# A nanobody interface with barstar

The target was barstar from Lachnospiraceae, possibly a single domain of the protein: MKNVLLSADGDIKVYSVPDIVEKNLEKIADEFSFEGGLFDVEDFIDWLNKYKYPYKKSVYIETIGCVGDVDELPDQYKNCKWYNF

The starting binder was a 126-residue nanobody: DVQLVESGGGLVQAGGSLRVSCAASGRTSRVKGMGWFRQAPGKEREFVAAINLIFGSTYYADSVKGRFTISRDSAKNTVYLQMNSLKPEDTAVYYCAATRLHVNRGVLEEDDYSYWGQGTQVTVSS

Predicted complex (target, then binder):
């Protein structure tokens, strides 16, 4: 399990996801979002947990809000992958 | 989809300079980062430099720090790599890459980039 940052033009949320999801974060998030429509970070996580990785669930950690630069992220998250929907 | 076209590769003498460019077209509005990778014959493709297109932060491989500069022209969706003090070891095919991830120190592997150009050859003669 590894931490990733997820946002949808709003607050940045931290999730613990399976290592394979973190490694392939762009491709997996693109797969979910490519069909279009309105969705949020929670919709993506529900999709992962129900359809992709039901036996190794992704878990909400915290919300860290918005930042004006990557250097404004808390130190523990500065090297985490970050996808914005 | 996003299409990437590199240009500006060529032959240059050691100690010289060269600038390569990458033009992005198509669905670029959600592209958050662009970067450069290179592959020498018989070697794995390696990270060179990347830029966060939203915040402007830049990242470099240790082997090119102080010699190479990545920059952008956001009005034309073009990214540049200025290569100074070139060495024969810099000889490679240089690939432009793009990602929808925010570029930071955790987004420096080729698996983090979904869109790739065909590459441009840079040859540094001794």
């Amino acid at each position: 399990m590894k931490n990733v940052l997820l946002s949808a033009d709003g607050d940045i949320k931290v999730y613990s996801v399976p290592d394979i999801v973190e490694k392939n974060l762009e491709k997996i998030a693109d797969e979910f979002s490519f069909e279009g429509g309105l969705f949020d970070v929670e919709d993506f996580i529900d999709w992962l947990n129900k359809y992709k990785y039901p036996y190794k669930k992704s878990v909400y950690i915290e919300t860290i809000g918005c930042v004006g630069d990557v250097d404004e992220l808390p130190d523990q998250y500065k090297n985490c992958k970050w996808y914005n929907f | 989809d996003v299409q990437l076209v590199e240009s500006g590769g060529g032959l240059v003498q050691a100690g010289g300079s060269l600038r390569v460019s990458c033009a992005a077209s198509g669905r670029t509005s959600r592209v958050k980062g662009m970067g450069w990778f290179r592959q020498a014959p018989g070697k794995e493709r390696e990270f060179v430099a990347a830029i966060n297109l939203i915040f402007g932060s830049t990242y470099y491989a240790d082997s090119v720090k102080g010699r190479f500069t990545i920059s952008r022209d956001s009005a034309k969706n073009t990214v540049y790599l200025q290569m100074n003090s070139l060495k024969p070891e810099d000889t490679a095919v240089y690939y432009c890459a793009a990602t929808r991830l925010h570029v930071n120190r955790g987004v420096l592997e080729e698996d983090d980039y979904s869109y790739w150009g065909q590459g441009t050859q840079v040859t540094v003669s001794s």

Residues are numbered sequentially along each chain, without an antibody numbering scheme. The site on barstar included a helical stretch around Glu26 and Asp30, a patch around Val70, and a loop running from Lys78 into the strand bearing Trp82 and Tyr83. The nanobody's CDR3 lay against the helical stretch and the strand, CDR2 covered the Val70 patch, and CDR1 reached the end of the strand.

Every structure, and every gain, loss or lack of change described here, was estimated by computation rather than measured. Each round edited the best design so far, called the template, and was compared with it.

## The CDR2 and CDR3 surfaces

Round 1 changed Ser57 to Asn in CDR2, along with Leu101 to Arg and Asn104 to Ile in CDR3. The result was a poorer predicted binder and was set aside. In the template, Ser57 hydrogen-bonded to the target's Asp69, Leu101 packed against its Leu25, Glu26 and Tyr83, and Asn104 bonded to its backbone at Lys78 and Cys80. The variant could not be placed reliably. A charge in a largely hydrophobic spot or the loss of a polar side chain could have been responsible, but the edits were not separated.

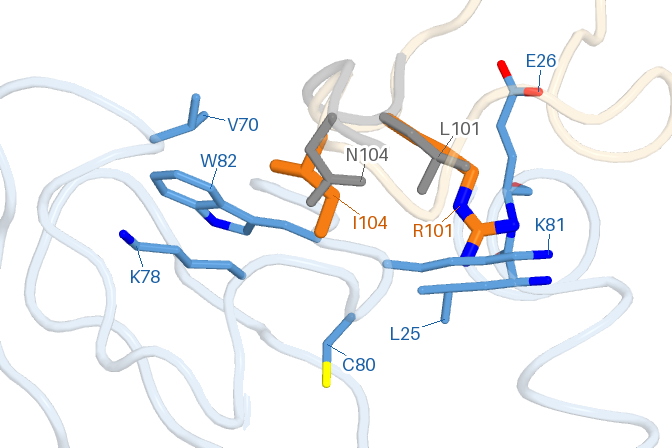
Leu101 to Arg and Asn104 to Ile, overlaid on the template's pose near the target's Leu25, Glu26, Lys78 and Cys80, with old side chains gray, new ones orange and target residues blue. In every panel, a dashed line is a polar contact in that particular model; the description keeps to bonds found in a majority of the models.

Round 2, Tyr59 to His in CDR2, gave a comparable predicted binder, and the template stood. The tyrosine had only grazed the target's Val70, and histidine made no lasting contact. The binder's Ser57 also lost its bond to Asp69, at no evident cost.

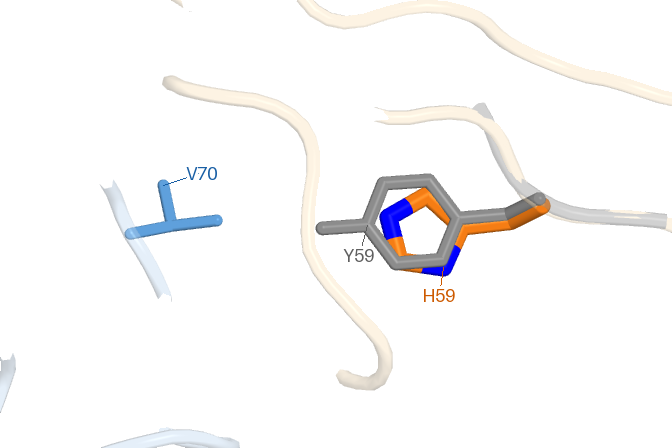
Tyr59 to His beside the target's Val70.

Round 3 changed Arg100 to Lys in CDR3 and produced a better predicted binder, which became the template. Like arginine, lysine formed a salt bridge with the target's Asp30, packed against Asp30 and Tyr83, and bonded through its backbone to Glu26. It also packed against Glu26, while the Ser57 bond to Asp69 lapsed. The slimmer side chain may have fitted more closely while preserving the charge that suited this acidic patch.

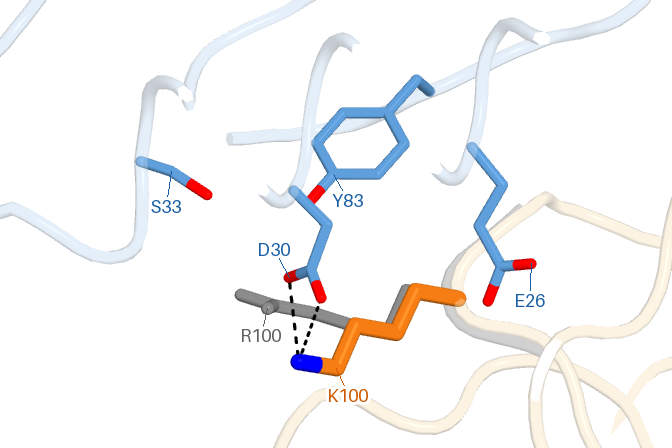
Arg100 to Lys among the target's Glu26, Asp30, Ser33 and Tyr83.

In round 4, Asp111 to Glu in CDR3 made neither a better nor a poorer predicted binder, and it was not kept. A salt bridge with the target's Lys23 gave way to packing against the same residue, suggesting that the ion pair was dispensable.

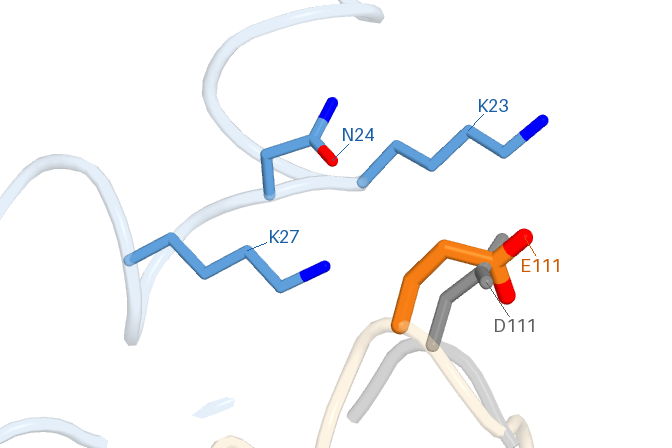
Asp111 to Glu near the target's Lys23, Asn24 and Lys27.

## Around the target's Val70 and Trp82

Round 5 combined Asn52 to Asp in CDR2 with Asn104 to Thr and Asp111 to Glu. This was a better predicted binder, and all three edits were carried forward. Position 52 still only brushed the target's Val70, and Glu111 again packed against Lys23. Thr104 kept the bond to the target's Cys80 backbone and gained packing against Val70, giving up asparagine's contacts with Lys78 and Asn79.

Elsewhere, the binder's Arg105 formed a backbone-to-backbone bond with Lys78, despite their like charges. Ser57 regained Asp69, and Thr99 lost its bond to the target's Glu26. Threonine's pairing of a hydroxyl with a methyl group plausibly suited its surroundings, although its contribution was not isolated.

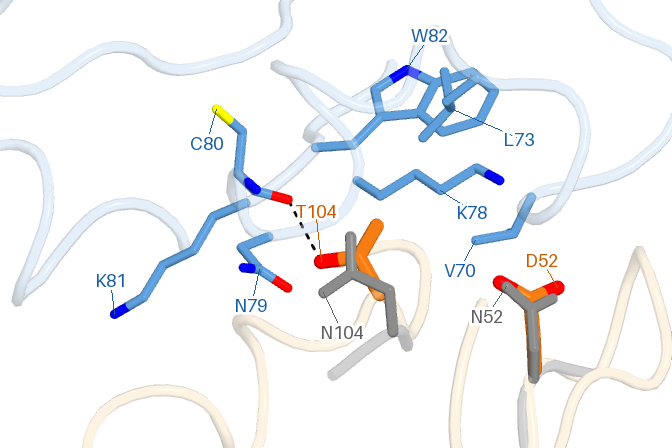
Asn104 to Thr and Asn52 to Asp, with the target's Val70, Lys78, Cys80 and Trp82.

Round 6 introduced Phe55 to Tyr in CDR2, with Thr104 to Val and Arg105 to Glu. The variant, a poorer predicted binder, was dropped. Tyrosine covered the same target residues as phenylalanine: Gly68, Asp69, Val70 and Trp82. Valine, lacking a hydroxyl, lost the Cys80 bond and touched its neighbours only lightly. Glu105 lost the backbone bond to Lys78 and the packing against Lys78 and Asn79, even though its charge complemented the lysine. The Ser57 bond disappeared too. The contacts pointed toward a loosened CDR3, without identifying a single cause.

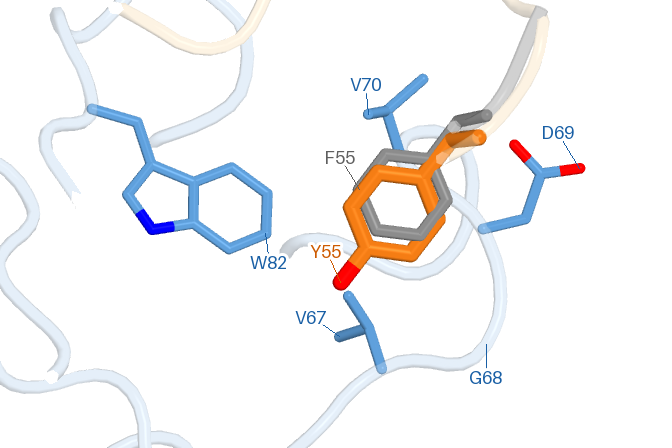
Phe55 to Tyr against the target's Gly68, Asp69, Val70 and Trp82.

A far poorer predicted binder came from round 7, Val103 to Asn in CDR3, and the edit was rejected. Valine had scarcely touched the target's Val70, yet the variant had no dependable pose. Direct contacts did not explain this; the branched, nonpolar side chain may have supported the loop's shape.

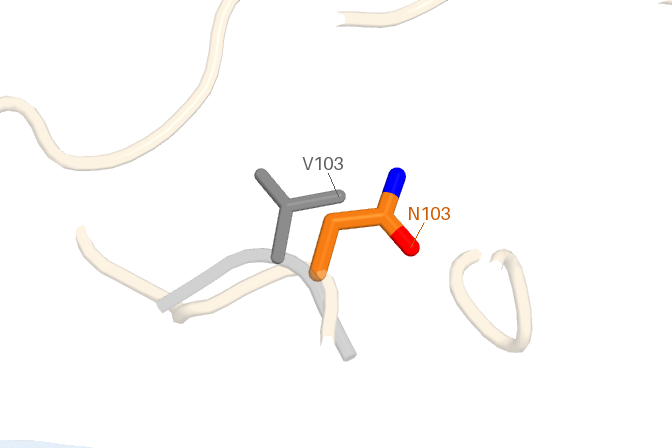
Val103 to Asn, with no target residue near enough to be drawn.

Round 8 changed Phe55 to Val, which also gave a much poorer predicted binder and was discarded. The ring had spanned the target's Gly68, Asp69, Val70 and Trp82, whereas valine reached only Asp69. The return of the bond between the binder's Thr99 and the target's Glu26 did not compensate. This broad patch appeared to need a large, flat side chain.

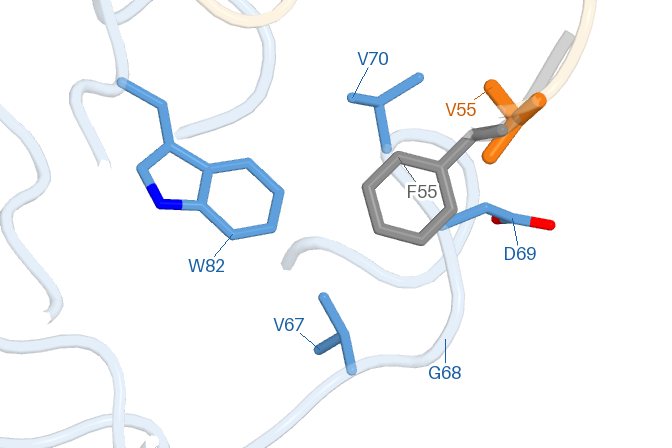
Phe55 to Val beside the target's Gly68, Asp69, Val70 and Trp82.

Round 9 made three CDR3 edits: His102 to Trp, Thr104 to Ser and Ser114 to Phe. They yielded a far poorer predicted binder, and none was retained. His102 had packed against the target's Trp82 and paired with its backbone, Thr104 had contacted Val70 and Cys80, and Ser114 had bonded to Glu26. No trustworthy pose remained. Crowding by either new ring was possible, as was lost packing at position 104.

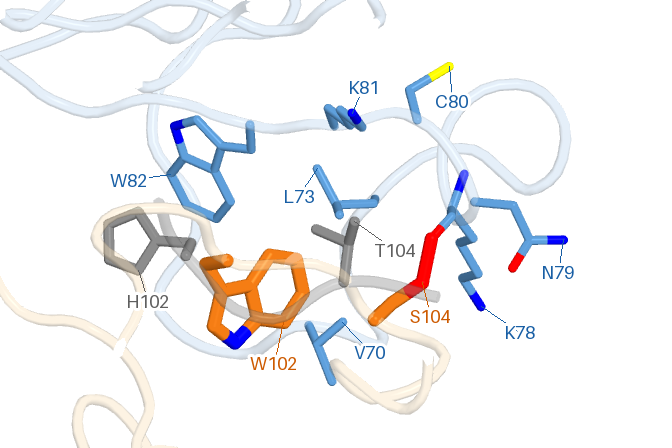
Thr104 to Ser and His102 to Trp near the target's Val70, Cys80 and Trp82.

Round 10 tested Ser57 to Asn alone, and this better predicted binder became the template. Serine's bond to the target's Asp69 was replaced by packing against Val70 and a bond to Asp71, probably thanks to the amide's longer reach. The result suggested that the CDR3 edits had caused the loss in round 1, although the template had since changed.

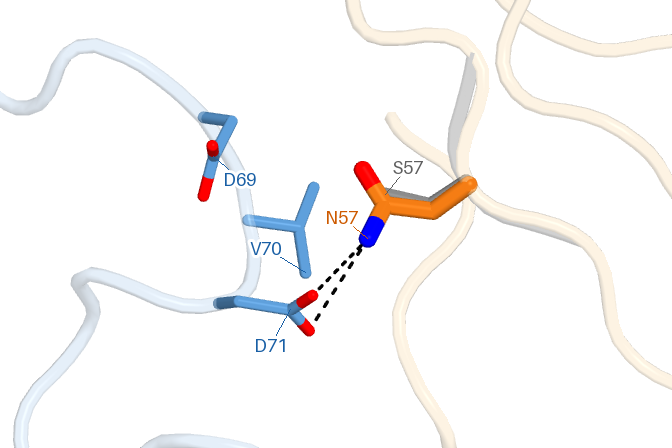
Ser57 to Asn beside the target's Asp69, Val70 and Asp71.

With Thr104 to Met, round 11 gave a poorer predicted binder, so threonine stayed. Methionine packed more widely, against the target's Val70, Leu73, Lys78 and Trp82, but lost the bond to the Cys80 backbone. The binder's Asn57 also lost Asp71. Extra hydrophobic contact apparently could not replace a compact polar anchor, a reading consistent with the isoleucine and valine variants. Serine had kept a hydroxyl, but its companion edits obscured its effect.

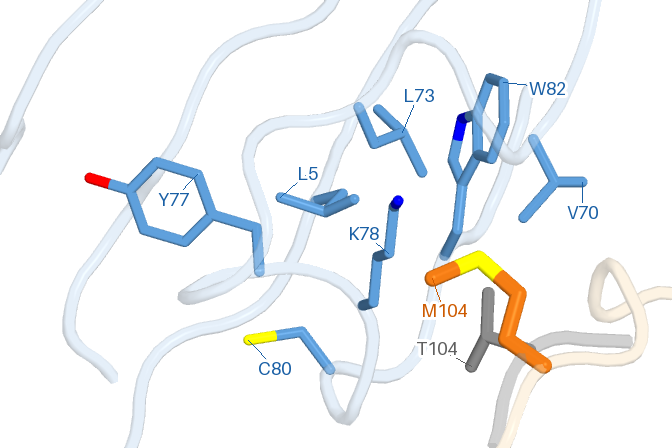
Thr104 to Met among the target's Val70, Leu73, Lys78, Cys80 and Trp82.

Round 12 changed Tyr59 to Lys and left an essentially equivalent predicted binder, which was not adopted. Lysine replaced a glancing contact with the target's Val70 by a salt bridge to Asp71, while the binder's Glu111 stopped packing against Lys23. Together with the histidine result, this suggested a tolerant position where an ion pair added little.

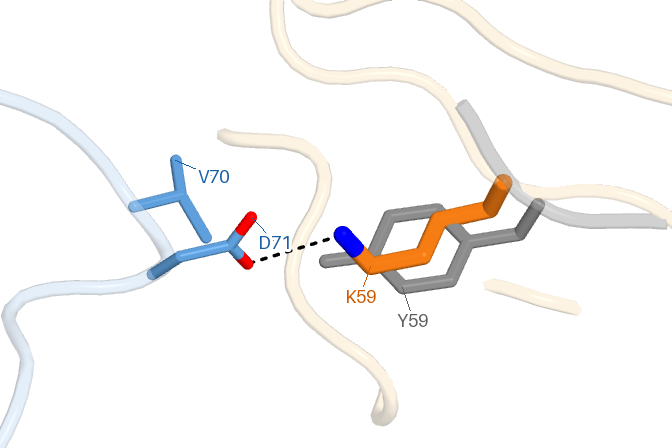
Tyr59 to Lys near the target's Val70 and Asp71.

## The flanks of CDR3 and the CDR1 edge

In round 13, Val107 to Thr made a better predicted binder and entered the template. Valine had packed against the target's Lys81, which threonine only brushed. The contacts did not account for the gain, though a polar group of similar size may have been more comfortable beside the charged lysine.

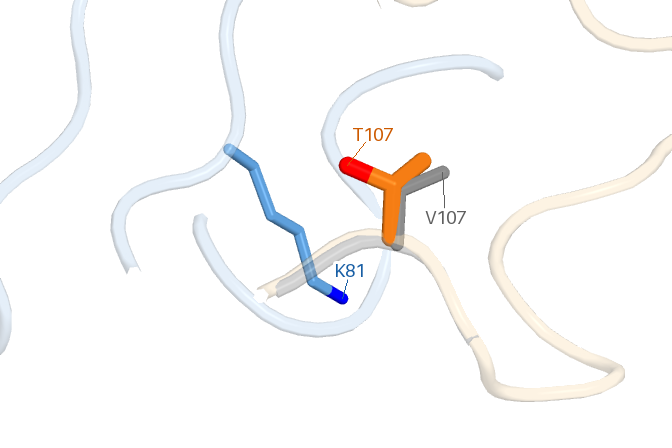
Val107 to Thr beside the target's Lys81.

Round 14 combined Leu101 to Tyr, Arg105 to Glu and Gly106 to Gln. The outcome was a far poorer predicted binder, and the template was unchanged. Leu101 had packed against the target's Leu25, Glu26 and Tyr83, while Arg105 and Gly106 had paired with its backbone at Lys78 and Asn79. The variant had no reliable placement. Tyrosine may have been too bulky, or replacing the flexible glycine may have strained the loop. Glu105 had also been present in round 6, but was never tested alone.

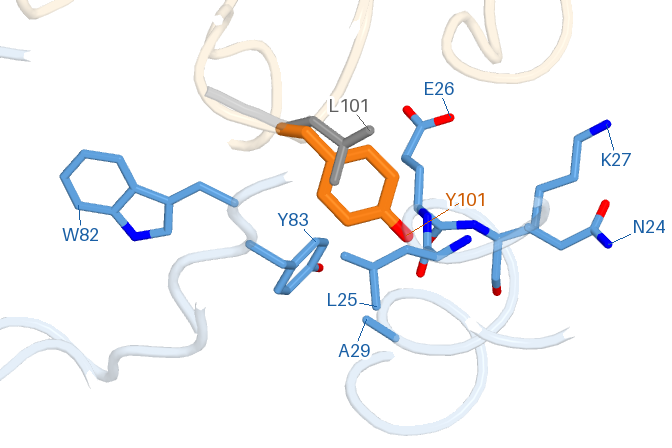
Leu101 to Tyr, overlaid on the template's pose near the target's Leu25, Glu26 and Tyr83.

Round 15 changed Ser114 to Gly and Tyr115 to Thr at the end of CDR3. Both were kept, since the pair gave a better predicted binder. Ser114 had bonded to the target's Glu26 through its side chain and backbone, whereas glycine hardly touched it. Tyr115 had grazed Glu26 and Asp30, and threonine made no steady contact. The binder's Thr99 lost a bond to Glu26 as well, but its Glu109 gained a salt bridge with the target's Lys81. The smaller residues may have let the loop settle differently, though neither could be credited alone.

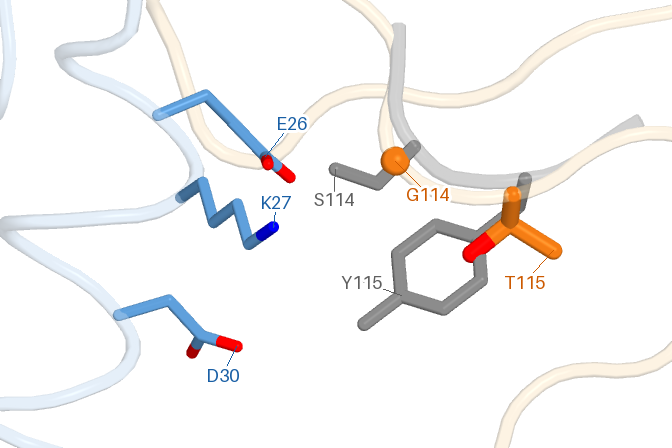
Ser114 to Gly and Tyr115 to Thr near the target's Glu26, Lys27 and Asp30.

Round 16, Arg30 to Phe in CDR1, produced a predicted binder on a par with the template and was not carried forward. Arginine's bonds to the target's Ser33 and Tyr83 disappeared, and phenylalanine found no lasting partner. The binder's Thr104 regained packing against Val70. The CDR1 bonds therefore seemed to contribute little, or their loss was offset.

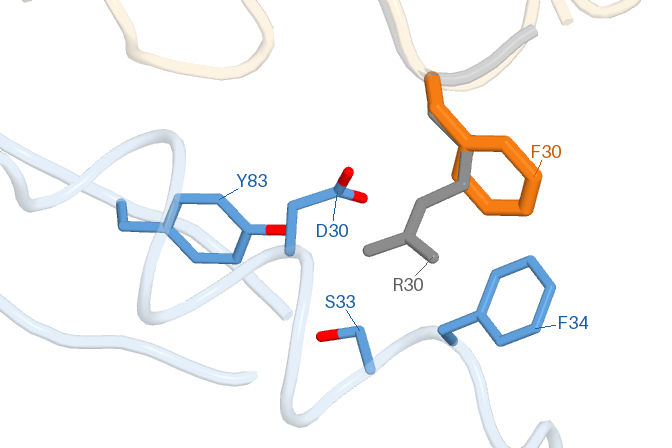
The binder's Arg30 to Phe near the target's Asp30, Ser33, Phe34 and Tyr83.

Round 17 changed Thr99 to Arg at the base of CDR3, giving a much poorer predicted binder that was rejected. Both residues only skimmed the target's Glu26, so the positive charge gained no salt bridge. Farther along the loop, Glu109 and Asp112 lost contacts with the target's Lys81, and Glu111 lost Lys23. Arg105 regained its bond to Lys78 and Thr107 packed against Lys81, but these did not make up the difference. The long side chain may have displaced the loop from its base.

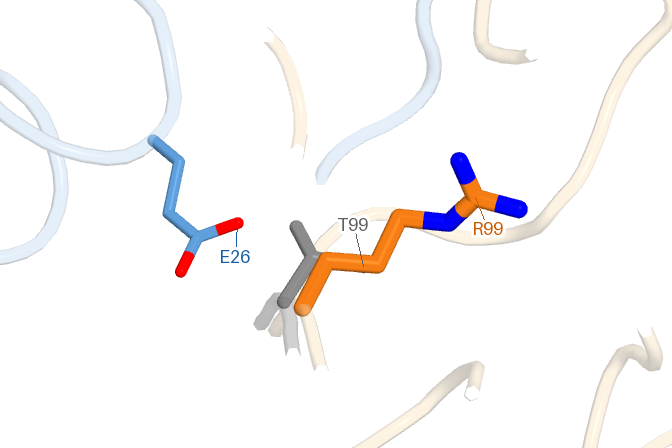
Thr99 to Arg beside the target's Glu26.

## The complete interface

The best design was the template from round 15, a far better predicted binder than the starting nanobody. It carried Asn52 to Asp, Ser57 to Asn, Arg100 to Lys, Asn104 to Thr, Val107 to Thr, Asp111 to Glu, Ser114 to Gly and Tyr115 to Thr, and its interface was modelled with confidence.

Its sequence was: DVQLVESGGGLVQAGGSLRVSCAASGRTSRVKGMGWFRQAPGKEREFVAAIDLIFGNTYYADSVKGRFTISRDSAKNTVYLQMNSLKPEDTAVYYCAATKLHVTRGTLEEEDYGTWGQGTQVTVSS

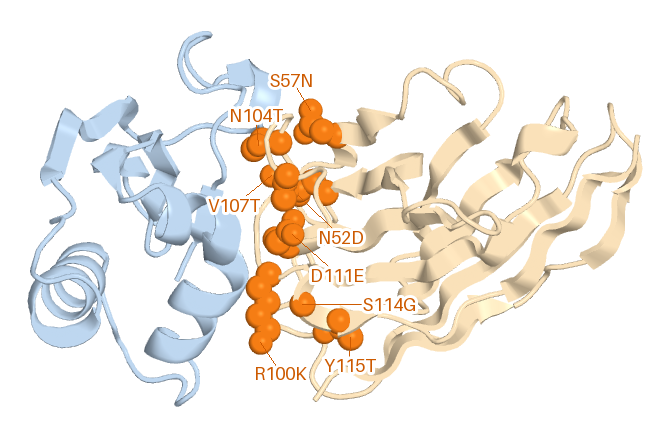
The final complex, with the target pale blue, the binder pale orange and side chains that differ from the start shown as orange spheres.

## What barstar favored in a binder

The predictions favored an aromatic ring at binder position 55, spread over the target's Gly68 to Val70 and Trp82, with asparagine at 57 against Val70. In CDR3, they favored lysine at 100 facing the target's Glu26 and Asp30, and a compact hydrogen-bonding residue, threonine, at 104 against the Cys80 backbone. Leu101, His102, Arg105 and Gly106 supplied packing and backbone pairing, although edits to them were tested only in combinations.

Around the target's Lys81, the preferred design placed threonine at 107 and acidic residues at 109 and 112. It also had small residues at 114 and 115. Binder positions 30, 59 and 111 tolerated the substitutions tried.

The predictions argued against shrinking Phe55 to valine, trading the polar anchor at 104 for hydrophobic bulk, and placing arginine at 99 or asparagine at 103. Those last two positions hardly touched barstar, yet appeared to matter for holding CDR3 against it.